The target is an HxlR family transcriptional regulator from Bacillales. The site is a largely helical surface that mixes hydrophobic patches with polar and charged side chains, and the binder is a nanobody.

Target sequence: MKLKTSGYSCTSEVTLELISGKWKIPVLSLLASHTRRYNEMQKLIPEITPKVLTIQLRELEASGLIHRKVYAVVPPKVEYMLTELGLQLMPALLQLCDFGTHYLTHIQNQDQQFVQPSKS

Starting nanobody: QVQLQESGGGLVQAGGSLRLSCAASGRISDFGVVGWFRQAPGKEREFVAAIISIGDYTKYVDSVKGRFTISRDNSKNTVYLEMNSLKPEDTAVYYCGASEFLFSLFNPKGPYNYWGQGTQVTVSS

Co-folded model of the target and the binder:
């Protein structure tokens, strides 16, 4: 195992880099339950463009969190799945989501007005 | 098309116990999360408990912690809610919900796309 060489003050910075951006957590969330094809993910995240989804999947594969499997058939079949490393990340993400829920509940109880997106 | 069916509701005295079941017509492990919700007359549907498809991670609303236990049996394609020390305020229609997104566990108003028809739980004082 390669030791840290980058000058991180906490290795949580590595984790934040791995999951950065708007779309990596939603994609990982979908792959947590089972293997999926590209079009399945696009349908479940309709706001993501094909170009952006492709970039997210390539970055997650390069980080070793997902695996892309290509079947030698006509037309080609491509599936995505979590690696063992990707599965090991899921409990940490769930704890982050748990805190996010506590935070939203906390600020709603402080009698503050929050701007809600009108997109849903 | 996946369907969810709740069972196990009924009438029980305060302090009693019930076990609710949520059976799926498809594989329940295909969902990122399966949860229980309840709705009392004249009130909004509220989150009760949820369990994710991987590991043993669960979440409960504070009012049921220590009294209710959610569990999953993938071989029977079923999620259970064991309800102990029941109180009259637990009286409601209980719904099973599911989502393809793992993180719906923490947002009960999120994209839960699959719902059962509900089962009545009545706790008499």
């Amino acid at each position: 195992m390669k030791l840290k060489t980058s000058g991180y003050s906490c290795t949580s910075e590595v984790t934040l880099e791995l999951i950065s951006g708007k779309w990596k957590i939603p994609v990982l969330s979908l792959l947590a339950s089972h293997t999926r094809r590209y079009n399945e993910m696009q349908k479940l995240i309709p706001e993501i463009t094909p170009k952006v989804l492709t970039i997210q999947l390539r970055e997650l594969e390069a980080s070793g969190l997902i695996h892309r499997k290509v079947y030698a058939v006509v037309p080609p079949k491509v599936e995505y799945m979590l690696t063992e490393l990707g599965l090991q990340l899921m409990p940490a993400l769930l704890q982050l989501c748990d805190f996010g829920t506590h935070y939203l509940t906390h600020i709603q109880n402080q009698d503050q007005q929050f701007v809600q997106p009108s997109k849903s | 098309q996946v369907q969810l069916q709740e069972s196990g509701g009924g009438l029980v005295q305060a302090g009693g116990s019930l076990r609710l079941s949520c059976a799926a017509s498809g594989r329940i492990s295909d969902f990122g999360v399966v949860g229980w919700f309840r709705q009392a007359p004249g009130k909004e549907r509220e989150f009760v408990a949820a369990i994710i498809s991987i590991g043993d991670y669960t979440k409960y609303v504070d009012s049921v912690k220590g009294r209710f236990t959610i569990s999953r049996d993938n071989s029977k394609n079923t999620v259970y809610l064991e309800m102990n020390s029941l109180k009259p305020e637990d009286t409601a229609v209980y719904y099973c919900g599911a989502s393809e997104f793992l993180f719906s566990l923490f947002n009960p108003k999120g994209p839960y796309n699959y719902w059962g028809q509900g089962t009545q739980v009545t706790v008499s004082s």

All structures and outcomes here are computed predictions, untested by experiment. Residues are numbered sequentially along each chain, not by an antibody scheme.

The first variant puts leucine in place of Phe101, in the binder's third binding loop (CDR3), and is predicted to be damaging. The phenylalanine ring lies against the target's Pro26, Ser29, Leu30, Leu44 and Ile45. With leucine the nanobody cannot be placed reliably, perhaps because the smaller side chain underfills this patch.

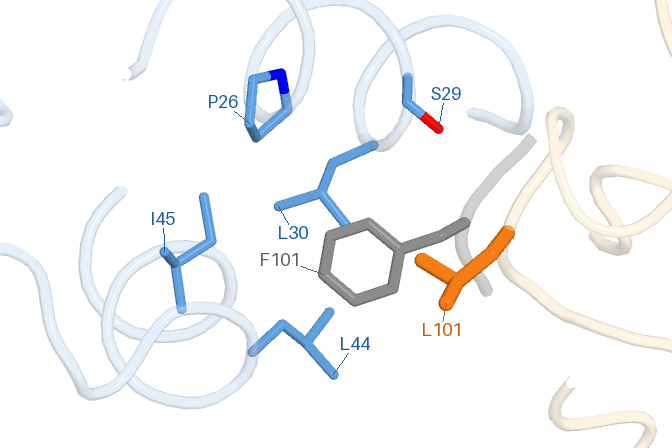
Leucine (orange) in place of Phe101 (gray), with target Pro26, Ser29, Leu30, Leu44 and Ile45 (blue). Each close-up shows one of several predicted models, with close polar atoms joined by dashes; only those that persist from model to model count as bonds in the text.

Arginine in place of Tyr57, in CDR2, scores above the starting design and is carried forward. Both side chains rest against the target's Leu94, so the contacts do not explain the gain. A positive charge may suit the nearby target Asp98, although no salt bridge appears here.

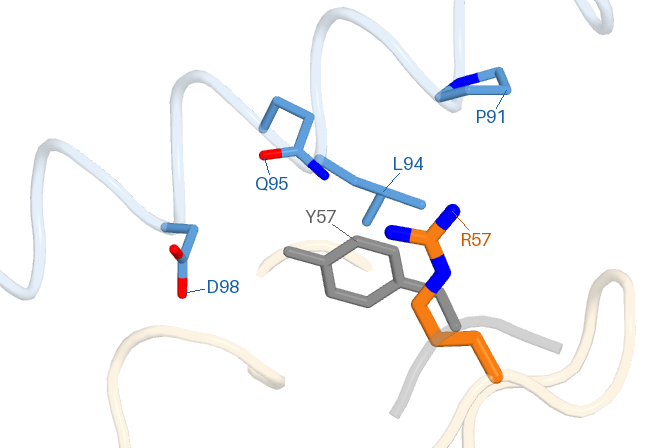
Arginine in place of Tyr57, with target Pro91, Leu94, Gln95 and Asp98.

With proline in place of Phe103 and aspartate in place of Tyr112, both in CDR3, computed binding goes down. Phe103 meets the target's Ile25, Ser29, Met90, Leu93, Leu94 and Cys97, and its backbone hydrogen-bonds to Ser29; Tyr112 has no lasting contact. No dependable complex emerges. Proline, lacking both the aromatic ring and a backbone NH, is the likelier cause.

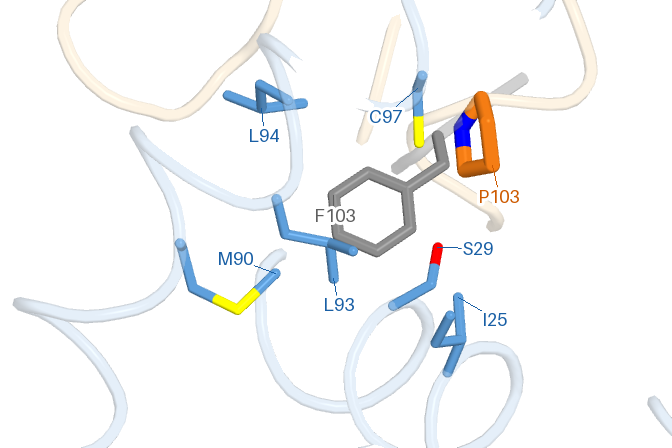
Proline in place of Phe103, with target Ile25, Ser29, Met90, Leu93, Leu94 and Cys97.

Aspartate in place of Glu100, together with leucine in place of Phe103, is predicted to be advantageous, and both are kept. The shorter acid preserves the salt bridge and backbone hydrogen bond to target Arg36. Leucine gives up target Ile25 but retains the ring's other partners. Shorter side chains may fit more comfortably, though neither substitution can be credited alone.

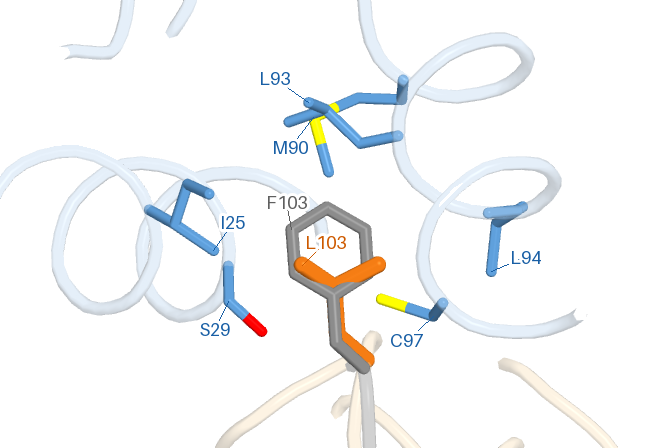
Leucine in place of Phe103, with target Ile25, Ser29, Met90, Leu93, Leu94 and Cys97.

A CDR3 variant with tryptophan in place of Leu103, phenylalanine in place of Leu105 and tyrosine in place of Asn107 scores below the best design so far. Tryptophan hydrogen-bonds to the backbone of target Ile25, but loses Leu94 and the bond to Ser29. Tyr107 lacks asparagine's contacts with target Phe114 and Gln116, and position 105 loses a faint contact. Binder Asp100 also loses its backbone bond to target Arg36, and new CDR2 contacts apparently do not compensate.

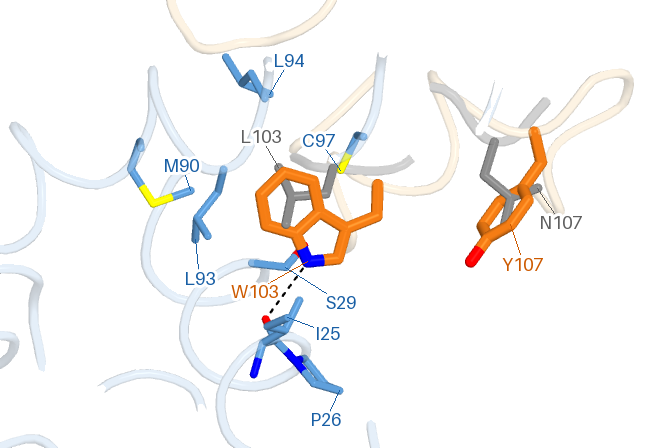
Tryptophan in place of Leu103 and tyrosine in place of Asn107, with target residues including Ile25, Ser29 and Leu94.

Asparagine in place of Ser53, in CDR2, and arginine in place of Phe106, in CDR3, are computed to be strongly unfavorable together. Asparagine gains a hydrogen bond to target Ser33, and arginine a salt bridge with target Asp98. However, the ring's packing against target Leu94, Cys97 and Asp98 disappears, as does a backbone bond to Thr101. The polar gains seem a poor exchange for burying hydrophobic surface.

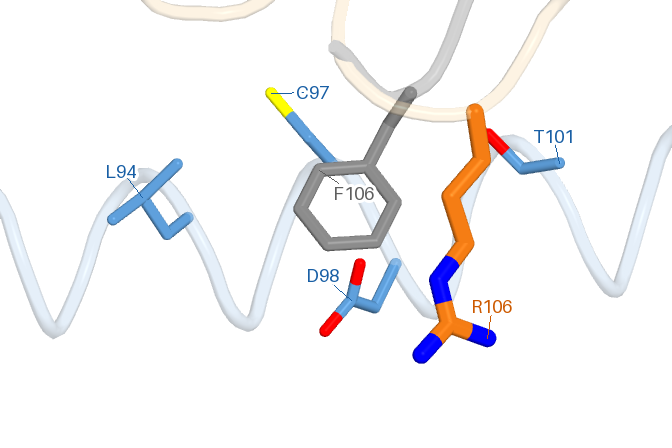
Arginine in place of Phe106, with target Leu94, Cys97, Asp98 and Thr101.

With leucine in place of Gly32, in CDR1, and tyrosine in place of Phe106, computed binding goes down sharply. The nanobody's position becomes uncertain. Gly32 grazes target Ser33, where leucine may lack room, while tyrosine brings a hydroxyl to a largely nonpolar contact. Either could be responsible.

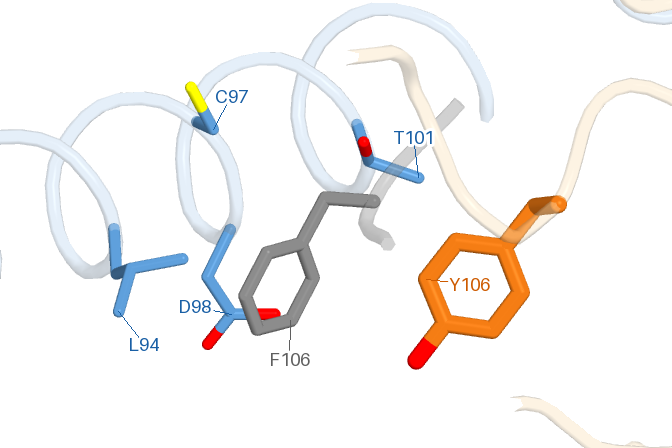
Tyrosine in place of Phe106, overlaid on the earlier pose, with target Leu94, Cys97, Asp98 and Thr101.

Serine in place of Asp30, glutamate in place of Asp100 and phenylalanine in place of Leu103 are jointly predicted to be harmful. The last two restore the starting residues, undoing a favorable pair. In CDR1, Asp30 makes backbone hydrogen bonds to target Ser33 and His34, which serine only brushes, and that may add to the cost.

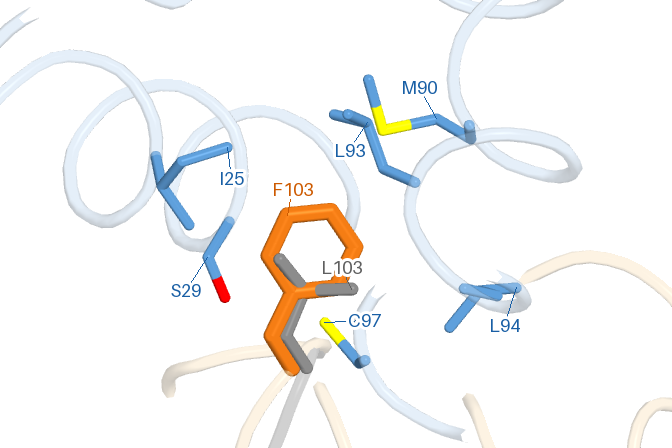
Phenylalanine in place of Leu103, with target Ile25, Ser29, Met90, Leu93, Leu94 and Cys97.

Glycine in place of both Asp56 (CDR2) and Pro111 (CDR3) is predicted to be helpful, and this becomes the best design so far. Neither position steadily touches the target before or after, so contacts offer no explanation. Glycine's backbone freedom might let the loops settle more easily.

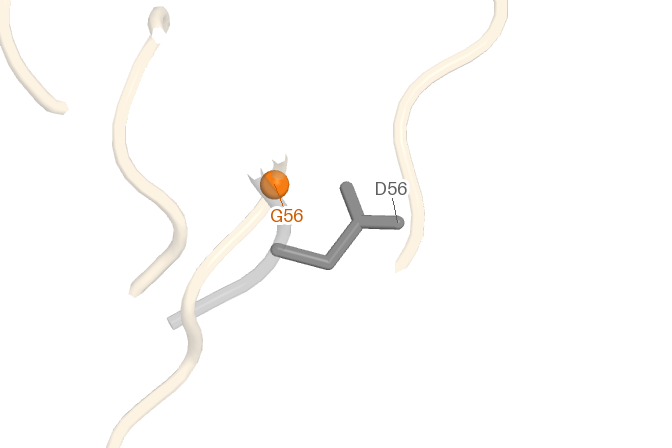
Glycine in place of Asp56, with no target residue near enough to draw.

Threonine in place of Val33 (CDR1) with leucine in place of Ile54 (CDR2) is predicted to be tolerated, with no real change, and is not kept. Binder position 33 stays out of contact. Leucine holds target Leu87 and trades Ala32 for Met90, while gains and losses elsewhere appear to cancel.

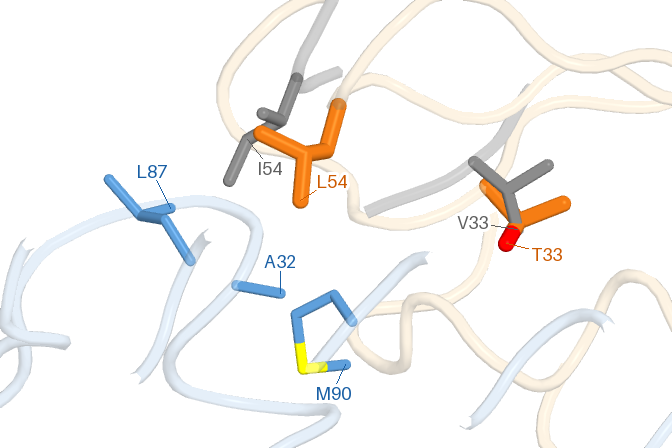
Leucine in place of Ile54 and threonine in place of Val33, with target Ala32, Leu87 and Met90.

Methionine in place of Ser53 scores far below the best design so far. The serine sits against target Ser33, and with methionine no convincing binding mode is found. Space here is probably tight, which would also fit the earlier result involving asparagine.

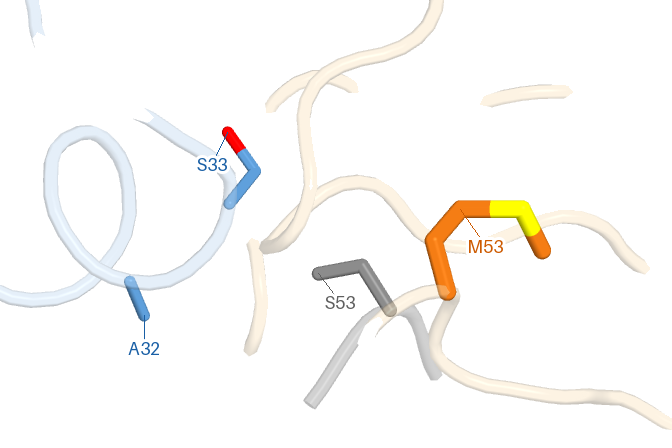
Methionine in place of Ser53, overlaid on the earlier pose, with target Ala32 and Ser33.

Combining glycine in place of Asp30, leucine in place of Phe101 and phenylalanine in place of Leu102 is predicted to be severely damaging. Leu102 contacts target Ala32 and Leu94 while its backbone hydrogen-bonds to Ser29; the variant has no trustworthy placement. Leucine at 101 is unfavorable alone, so the others' share is unclear.

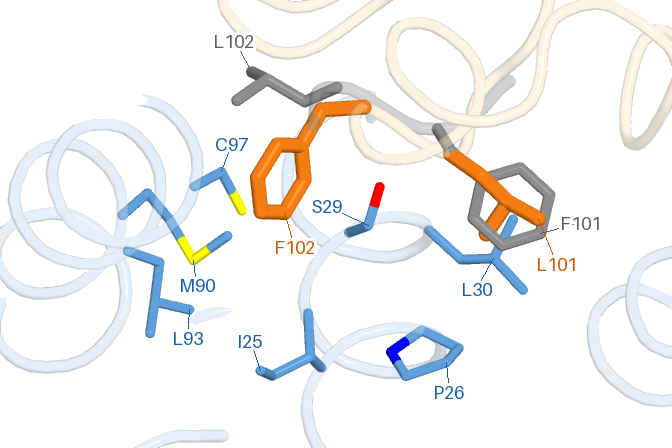
Phenylalanine in place of Leu102 and leucine in place of Phe101, with target residues including Pro26, Ser29 and Met90.

Valine in place of Ile54 and arginine in place of Tyr114 leave computed binding about level, and neither is retained. Valine loses target Leu87 and only skims Ala32 and Ser33. In CDR3, arginine drops a marginal contact with target Leu44. These contacts appear dispensable.

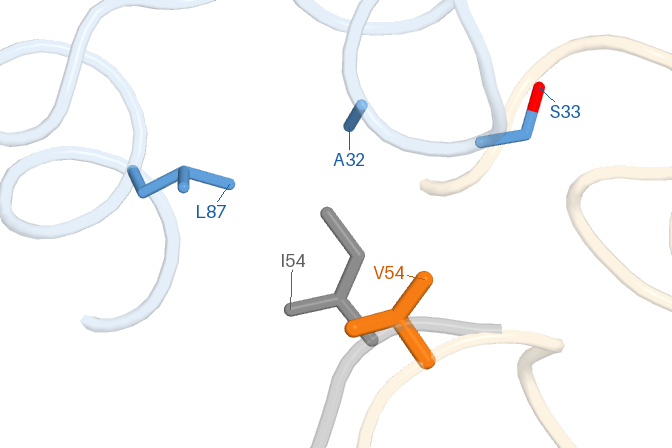
Valine in place of Ile54, with target Ala32, Ser33 and Leu87.

With leucine in place of both Ile52 and Ile54, and phenylalanine in place of Leu105, computed binding goes up, and all three are kept. Leu52 presses against target Leu94, which isoleucine hardly reaches, Leu54 shifts to target Met90, and Phe105 makes no lasting contact. Binder Arg57 leaves Leu94 for a salt bridge with target Asp98, while binder Leu102 and Leu103 shed some packing. A better-seated CDR2 may explain the gain, but no substitution is isolated.

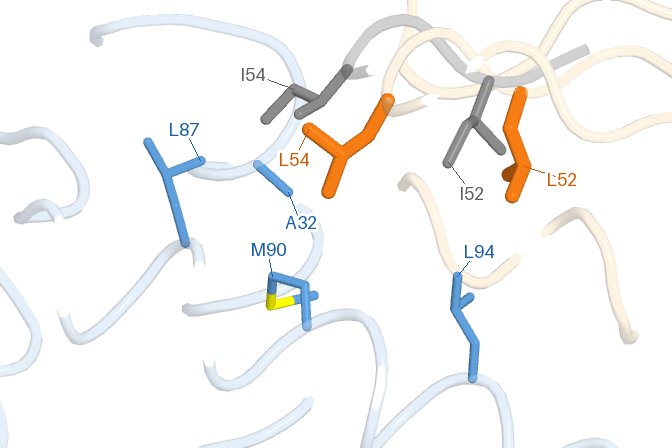
Leucine in place of Ile52 and Ile54, with target Ala32, Leu87, Met90 and Leu94.

A variant carrying arginine in place of Phe101, phenylalanine in place of Leu102 and methionine in place of Phe106 is computed to be highly unfavorable. Its docking is uncertain. It removes both established aromatic contacts and brings a charge to the target patch around Leu30 and Ile45, plausibly disrupting the interface's core.

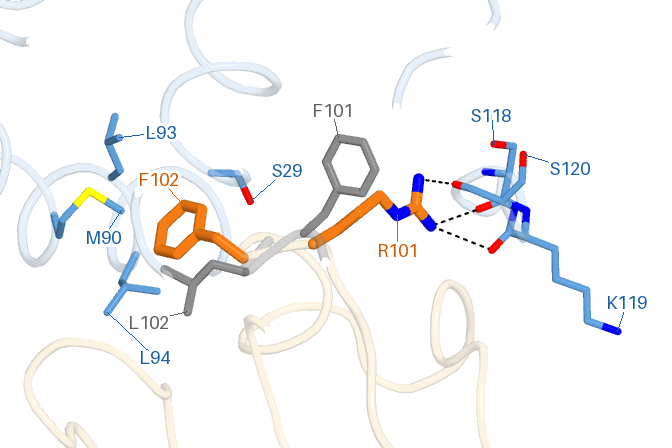
Phenylalanine in place of Leu102 and arginine in place of Phe101, with target residues including Ser29, Met90 and Leu94.

Serine in place of Asp30 with isoleucine in place of Leu103 scores far below the best design so far. Serine again loses the bonds to target Ser33 and His34. Isoleucine only grazes target Ser29 and Cys97, and binder positions 102 and 103 each lose a backbone bond to Ser29. Branching close to the backbone may distort this stretch of CDR3.

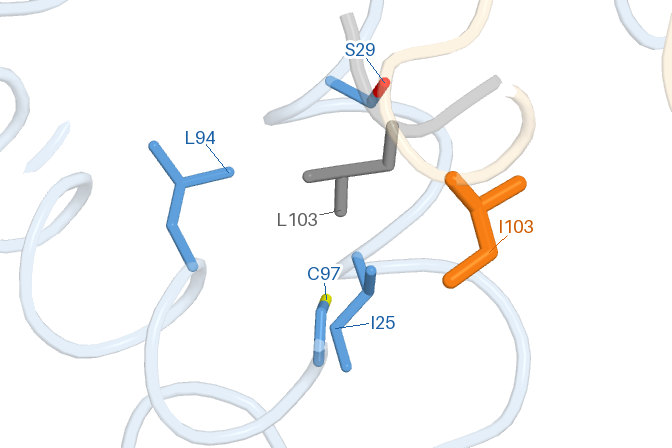
Isoleucine in place of Leu103, with target Ile25, Ser29, Leu94 and Cys97.

The best design overall carries Leu52, Leu54, Gly56, Arg57, Asp100, Leu103, Phe105 and Gly111. It scores far above the start and has a confidently predicted interface.

Final nanobody: QVQLQESGGGLVQAGGSLRLSCAASGRISDFGVVGWFRQAPGKEREFVAAILSLGGRTKYVDSVKGRFTISRDNSKNTVYLEMNSLKPEDTAVYYCGASDFLLSFFNPKGGYNYWGQGTQVTVSS

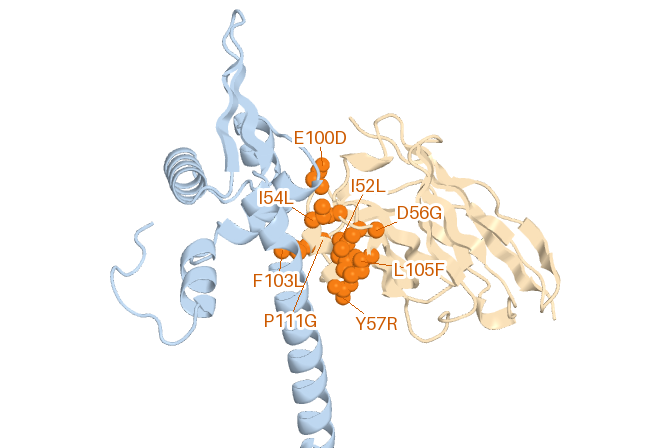
The final complex, with the target pale blue, the binder pale orange and changed side chains as orange spheres.

The predictions favor a hydrophobic CDR3 core: Phe101 on the target patch around Leu30 and Ile45, Phe106 against target Leu94 and Cys97, and leucines at 102 and 103 with their backbones bonded to target Ser29. Around it, they favor an acid at 100 paired with target Arg36, and Asp30 beside target Ser33 and His34. In CDR2, the preferred design has aliphatic residues at 52 and 54 facing target Leu94 and Met90, and arginine at 57 near target Asp98.

They argue against shrinking Phe101 or putting a long side chain at binder position 53. Less certainly, since these substitutions come in combinations, they disfavor replacing Asp30 or Phe106, enlarging Leu102, and using proline, tryptophan or isoleucine at 103.